User: The target is a thioesterase from Ferrovibrio.

Target sequence: MTFDPAAAGWKQRSGQGPFTREVGPIWVKREKDGADGSAYALLAEERHTNSRGVVHGGMLMTLADHVLGWMVWDAVDRVACATVSLNNQFIAAVKPGDFLEMRGRIVRQTRSLIFIHGAATVGDRTVLTAEGIWKVLGQG

Starting minibinder: GRVRLSPSLRERIVERLADAKARRFARHRGDPPSALEELRRSFRAQKAAQLDSALAAARSPDDLALVEAFMGGRFSPELQREIREENR

Modelled complex:
């Protein structure tokens, strides 16, 4: 029986763009207050895998960029932002059927830059860590 | 609003960032202390590139805290003072 995130209290995140729809759905659950207070998740599937049958590193990076970017976007009251840097460390393999959860913490926010850390887990196992910098774009 | 770092200060910051990352990564993986030098070497280019990208994107003196954010505020008062002095 396939894991059902909706039955476990997750909701599909609204407002997902065309690229997100191609790789998603991405699930969300509110865990605490604040722009970084939600957990996000992807149910890994065969279409996310590389030729060795594990989730492609690029797919993991895509999840990290989406999740951390949304937290940043919320933190700046949805002013447009752009990714400046997103570094990832691949710690363990992810396989189809794994429910990949990602959480983040905004480390620092200035007027023009947001610094954020993230980690993705399958159960209690950390599979990816990330560090990112986003910049606030002009209000043009 | 450009933020500047002299080459020598930049290299010292990159070394500290790489060391902090190597230690965190080793803890997550359970690597022994003997692996730290190789890990520092392997993270150096990544941290240099990330620092350079942040410097290019910085628009105000507040962004001088960027290196502090990556290290969780572990830079010495002396290093932080040097960064501020170069950007007076």
């Amino acid at each position: 029986m396939t894991f059902d995130p909706a039955a476990a209290g997750w909701k599909q995140r609204s407002g997902q763009g065309p690229f997100t729809r191609e790789v998603g759905p991405i699930w969300v659950k509110r865990e605490k207050d604040g722009a970084d207070g939600s957990a996000y998740a992807l149910l890994a599937e065969e279409r996310h895998t590389n030729s060795r049958g594990v989730v492609h590193g690029g797919m993991l990076m895509t999840l990290a960029d989406h999740v951390l970017g949304w937290m940043v976007w919320d933190a700046v009251d949805r002013v447009a932002c752009a990714t400046v840097s997103l570094n990832n460390q691949f710690i363990a393999a992810v396989k189809p059927g794994d429910f990949l959860e990602m959480r983040g913490r905004i480390v620092r926010q200035t007027r023009s830059l947001i610094f954020i850390h993230g980690a993705a887990t399958v159960g209690d196992r950390t599979v990816l860590t990330a560090e990112g910098i986003w910049k606030v774009l002009g209000q043009g | 609003g450009r933020v500047r770092l002299s080459p020598s200060l930049r290299e010292r910051i990159v070394e500290r960032l790489a060391d902090a990352k190597a230690r965190r990564f080793a803890r997550h993986r359970g690597d022994p202390p003997s692996a730290l030098e190789e890990l520092r070497r392997s993270f150096r280019a990544q941290k240099a590139a990330q620092l350079d990208s942040a410097l290019a994107a910085a628009r105000s003196p507040d962004d001088l805290a960027l290196v502090e954010a990556f290290m969780g505020g572990r830079f010495s008062p002396e290093l932080q003072r040097e960064i501020r002095e170069e950007n007076r």

All structures and binding changes here are computed predictions, not laboratory measurements. What does the binder substitution L66Q do?

Expert: It is predicted to diminish binding. Neither this helix 3 variant nor the start docks reliably, so contacts cannot say why. The start remains the working design.

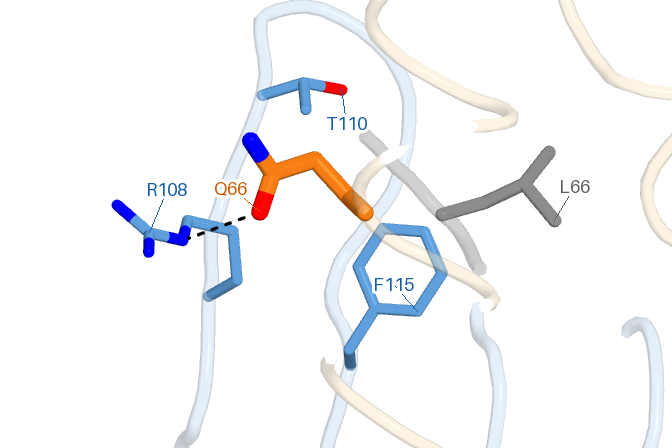
L66Q near target R108, T110 and F115, with the old side chain gray, the new one orange and target residues blue. Dashes in these pictures mark polar contacts in a single prediction; the discussion ignores those that don't recur across predictions.

User: What about H28S/Q46S/D62H?

Expert: The predicted effect is negative. These substitutions span three helices, and the binder's placement stays too uncertain to interpret.

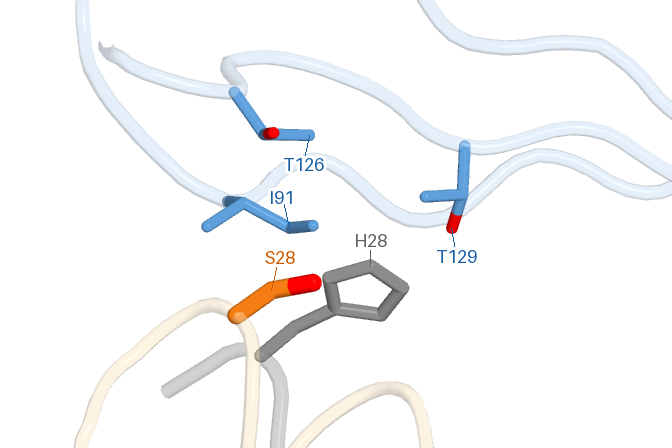
H28S near target I91, T126 and T129.

User: And R59Y/L66M?

Expert: This candidate is expected to be a weaker binder. Changing a loop arginine and the helix 3 leucine still yields no dependable interface.

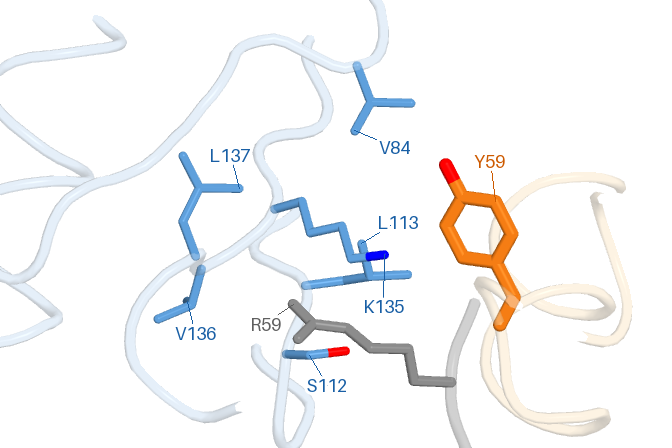
R59Y near target V84, S112 and L113.

User: How does R24M/Q46M/K47M fare?

Expert: It is predicted to diminish binding. Methionines replace polar side chains in helices 1 and 2, and docking remains unresolved.

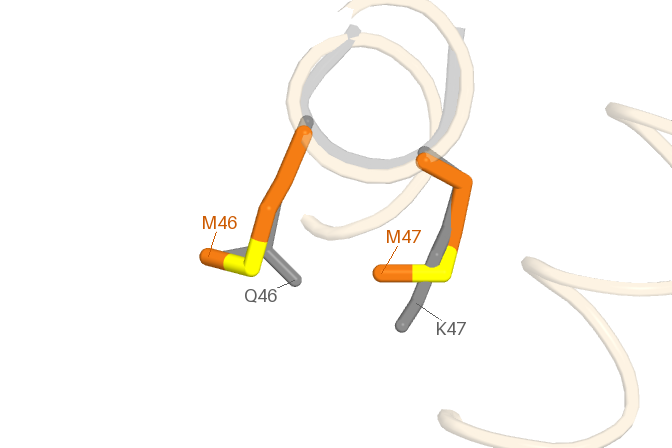
Q46M/K47M, with the old binder laid onto the new pose.

User: What does K21T do?

Expert: It is predicted to boost binding greatly and becomes the working design. The binder now docks convincingly, with T21 in helix 1 against target Q89. A short, uncharged side chain may fit this strand better than lysine.

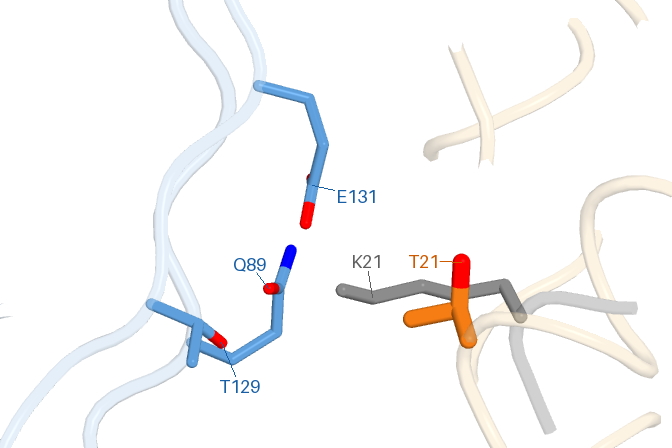
K21T near target Q89, T129 and E131.

User: And Q50M?

Expert: Predicted binding is essentially unchanged, so Q50 stays. This helix 2 glutamine hydrogen-bonds to target S85, N87 and the E131 backbone. Methionine gives up those bonds and rests against target N87, E131 and I133, perhaps an even trade.

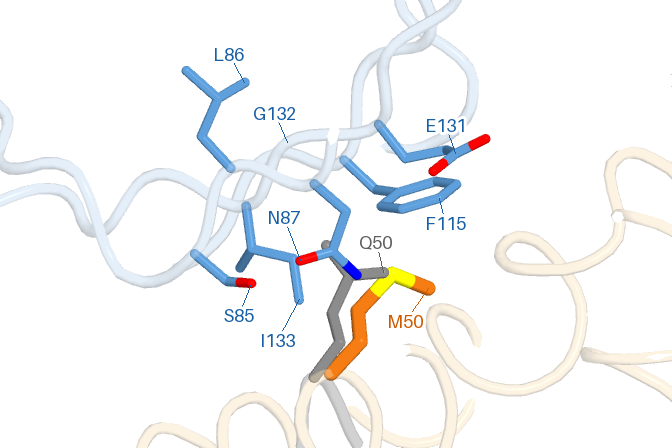
Q50M near target S85, N87, E131 and I133.

User: What about F43R?

Expert: The predicted effect is strongly negative. F43 in helix 2 lies against target Q89, and with arginine, reliable docking disappears. The flat ring probably provides packing that a flexible, charged chain cannot.

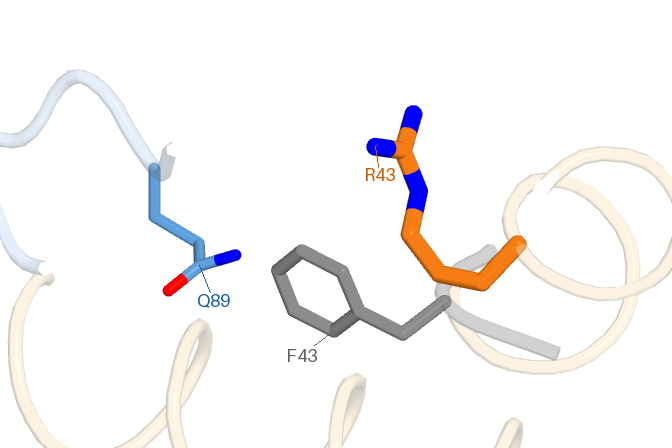
F43R near target Q89.

User: How does H28L/V67I compare?

Expert: It is expected to be a much stronger binder and becomes the working design. In helix 1, L28 keeps histidine's contacts with target I91 and T126, and may better suit nonpolar I91. Nearby, binder R24 and R29 gain hydrogen bonds to target Q89 and the I91 backbone, respectively. In helix 3, I67 loses valine's contact with target F115. Neither substitution can be credited alone.

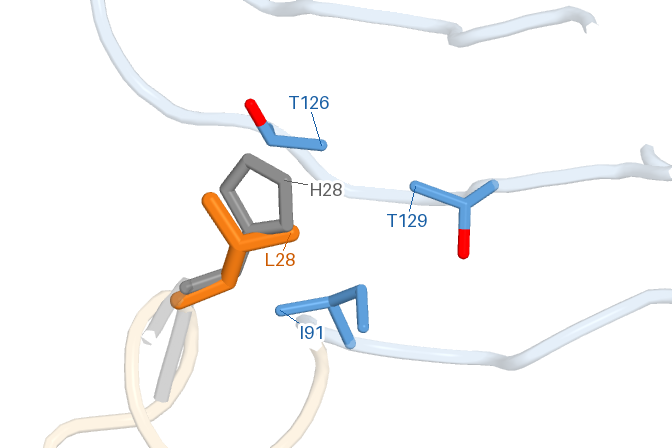
H28L near target I91, T126 and T129.

User: What happens with K47A/Q50M/L66Q?

Expert: The predicted effect is positive, and all three carry forward. A47 gives up a salt bridge to target E131, and M50 again trades hydrogen bonds for packing. Where L66 touches target L113 and F115, Q66 contacts F115 and T110 and hydrogen-bonds to R108. Binder E68 also gains a salt bridge to that arginine. L66Q alone is unfavorable in the starting design, so its value may depend on context.

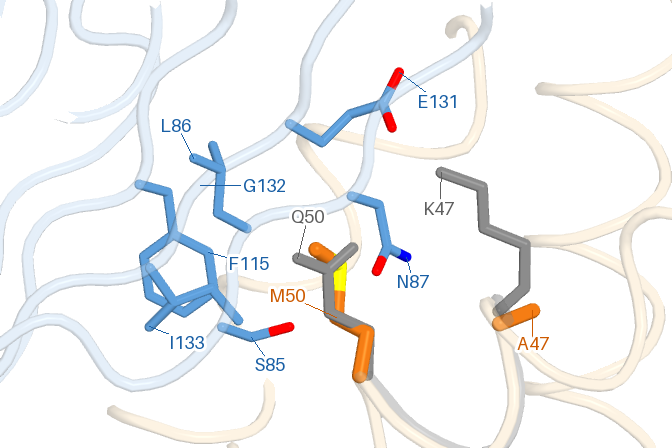
K47A/Q50M near target S85, N87, E131 and I133.

User: And D63S/F70V?

Expert: This pair is predicted to diminish binding sharply, and docking becomes uncertain. In helix 3, D63 hydrogen-bonds to target T110 and S112, while F70 covers a patch including target V107, F115 and I133. The smaller replacements probably fall short, though either could be responsible.

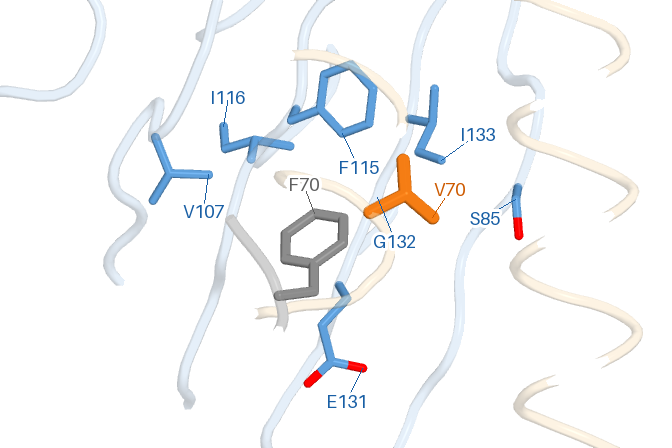
F70V laid onto the earlier design's pose, near target V107, F115 and I133.

User: What about S53V/I67L?

Expert: Expect a much weaker binder. In helix 2, V53 keeps serine's contact with target V84 and adds I133. However, L67 loses isoleucine's contact with target F115, and binder D63 loses its hydrogen bonds. The altered shapes may nudge helix 3 out of place.

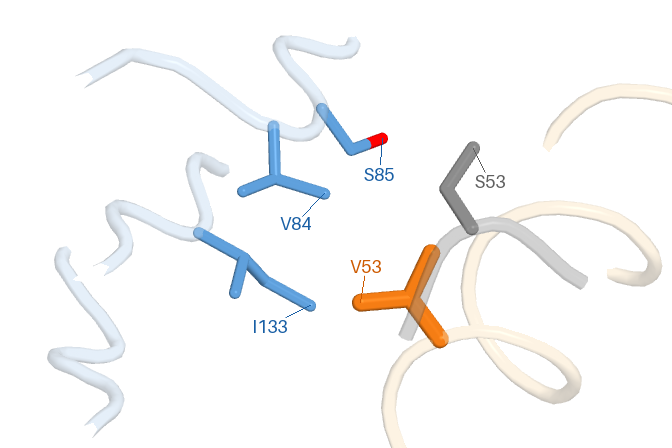
S53V near target V84, S85 and I133.

User: How does L28R/Q66E fare?

Expert: Its predicted effect is strongly negative. R28 still touches target I91 and T126, and E66 replaces the hydrogen bond to target R108 with a salt bridge, while binder R24 loses its bond to target Q89. Contacts explain little here, but partly burying new charges may cost more than the bridge returns.

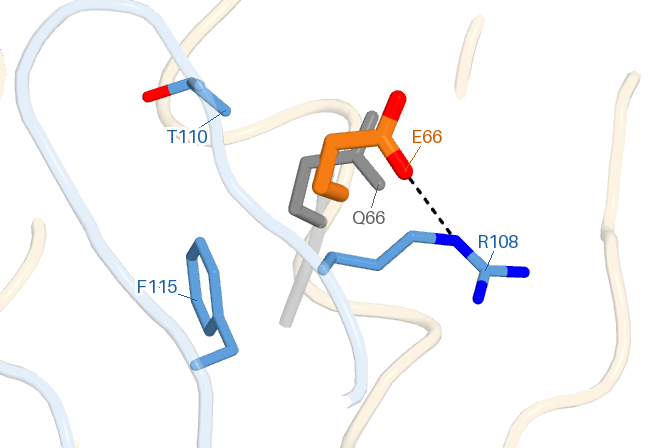
Q66E near target R108, T110 and F115.

User: And F43Y/Q66Y/F70H?

Expert: This candidate is expected to be a far weaker binder. Y43 only grazes target Q89, Y66 loses the bond to target R108 and contact with F115, and H70 gains backbone hydrogen bonds but leaves target V107 and I116. Lost packing plausibly outweighs the new bonds, though the substitutions cannot be separated.

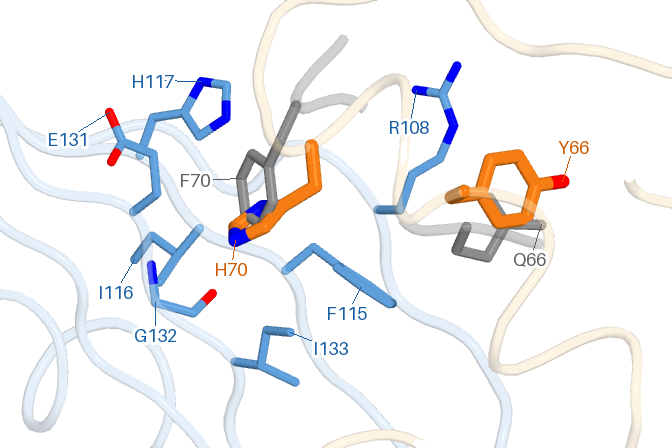
Q66Y/F70H near target R108, F115, H117 and G132.

User: What does R2A/R24K/D63N do?

Expert: It is predicted to diminish binding greatly, leaving no trustworthy placement. Loop residue R2 has no stable target contact, making the other substitutions likelier causes. Lysine may not reproduce R24's hydrogen bond to target Q89 alongside its salt bridge to E131. Neutral asparagine may accept hydrogen bonds from target T110 and S112 less well than aspartate.

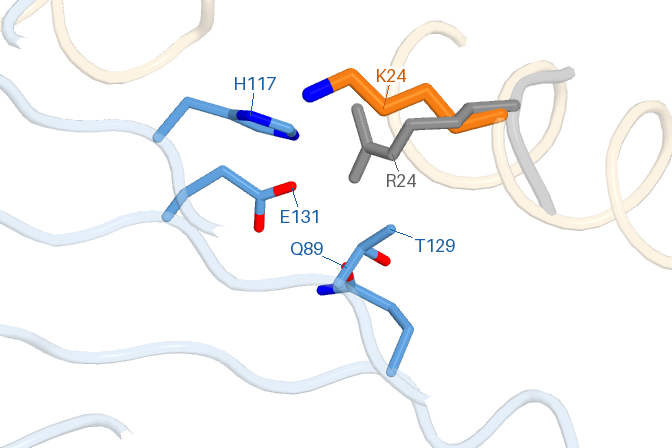
R24K laid onto the earlier design's pose, near target Q89, T129 and E131.

User: What about L17Q/D62E?

Expert: The pair is predicted to boost binding and joins the working design. Neither old residue steadily contacts the target. Now Q17 in helix 1 brushes target E131, and the longer E62 in helix 3 reaches target T110. Binder R29 regains a hydrogen bond to the target's I91 backbone, although binder E68 loses its salt bridge. Either substitution could supply the gain.

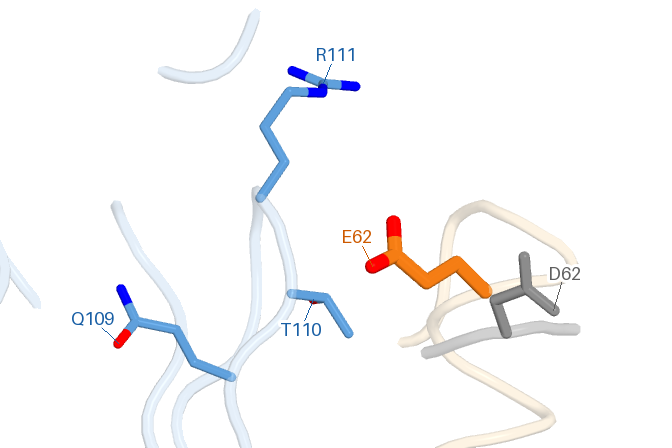
D62E near target Q109, T110 and R111.

User: And Q66L/F75E?

Expert: The predicted effect is negative, so the working design stands. L66 touches target L113 and F115 but loses the hydrogen bond to R108. In a binder loop, E75 abandons phenylalanine's contacts with target H117 and T129. The binder shifts, and a new salt bridge from its E62 to target R111 apparently fails to compensate.

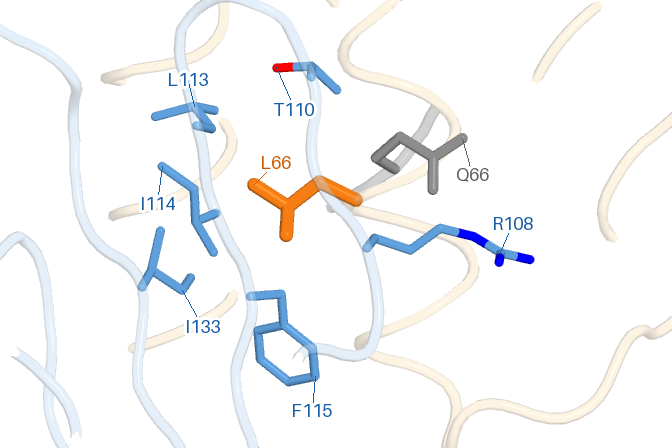
Q66L near target R108, T110, L113 and F115.

User: Which design comes out best?

Expert: The one carrying L17Q/K21T/H28L/K47A/Q50M/D62E/L66Q/V67I, which has a confidently modelled interface and is expected to be a much stronger binder than the start.

Its sequence: GRVRLSPSLRERIVERQADATARRFARLRGDPPSALEELRRSFRAQAAAMLDSALAAARSPEDLAQIEAFMGGRFSPELQREIREENR

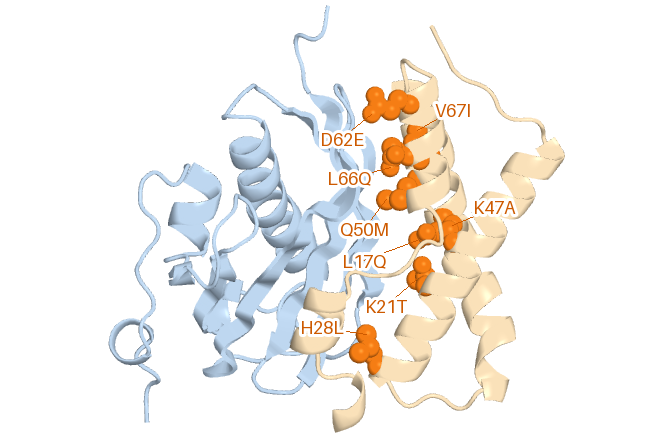
The whole final complex, target pale blue and binder pale orange, with side chains that differ from the start as orange spheres.

User: What does this target want from a binder?

Expert: The predictions favor nonpolar packing across the target's strands, supported by well-placed hydrogen bonds.

Around target Q89, they favor a small residue at binder position 21, the one gain traced to a single substitution, and phenylalanine at 43. Binder R24 and Q46 supply hydrogen bonds there, while nonpolar L28 covers target I91. Binder position 50 accepts glutamine or methionine.

Around target F115, they favor a large hydrophobic ring at binder position 70, isoleucine at 67, and a neutral hydrogen-bonding side chain at 66 facing target R108. Binder D63 anchors the loop holding target T110 and S112, with E62 alongside, and aromatic binder F75 covers target H117 and T129.

The predictions disfavor arginine at binder position 43. They also argue against new charges at 28, 66 or 75, a smaller or more polar residue at 70, and even conservative swaps at 24, 63 or 67, though these warnings rest on combined substitutions.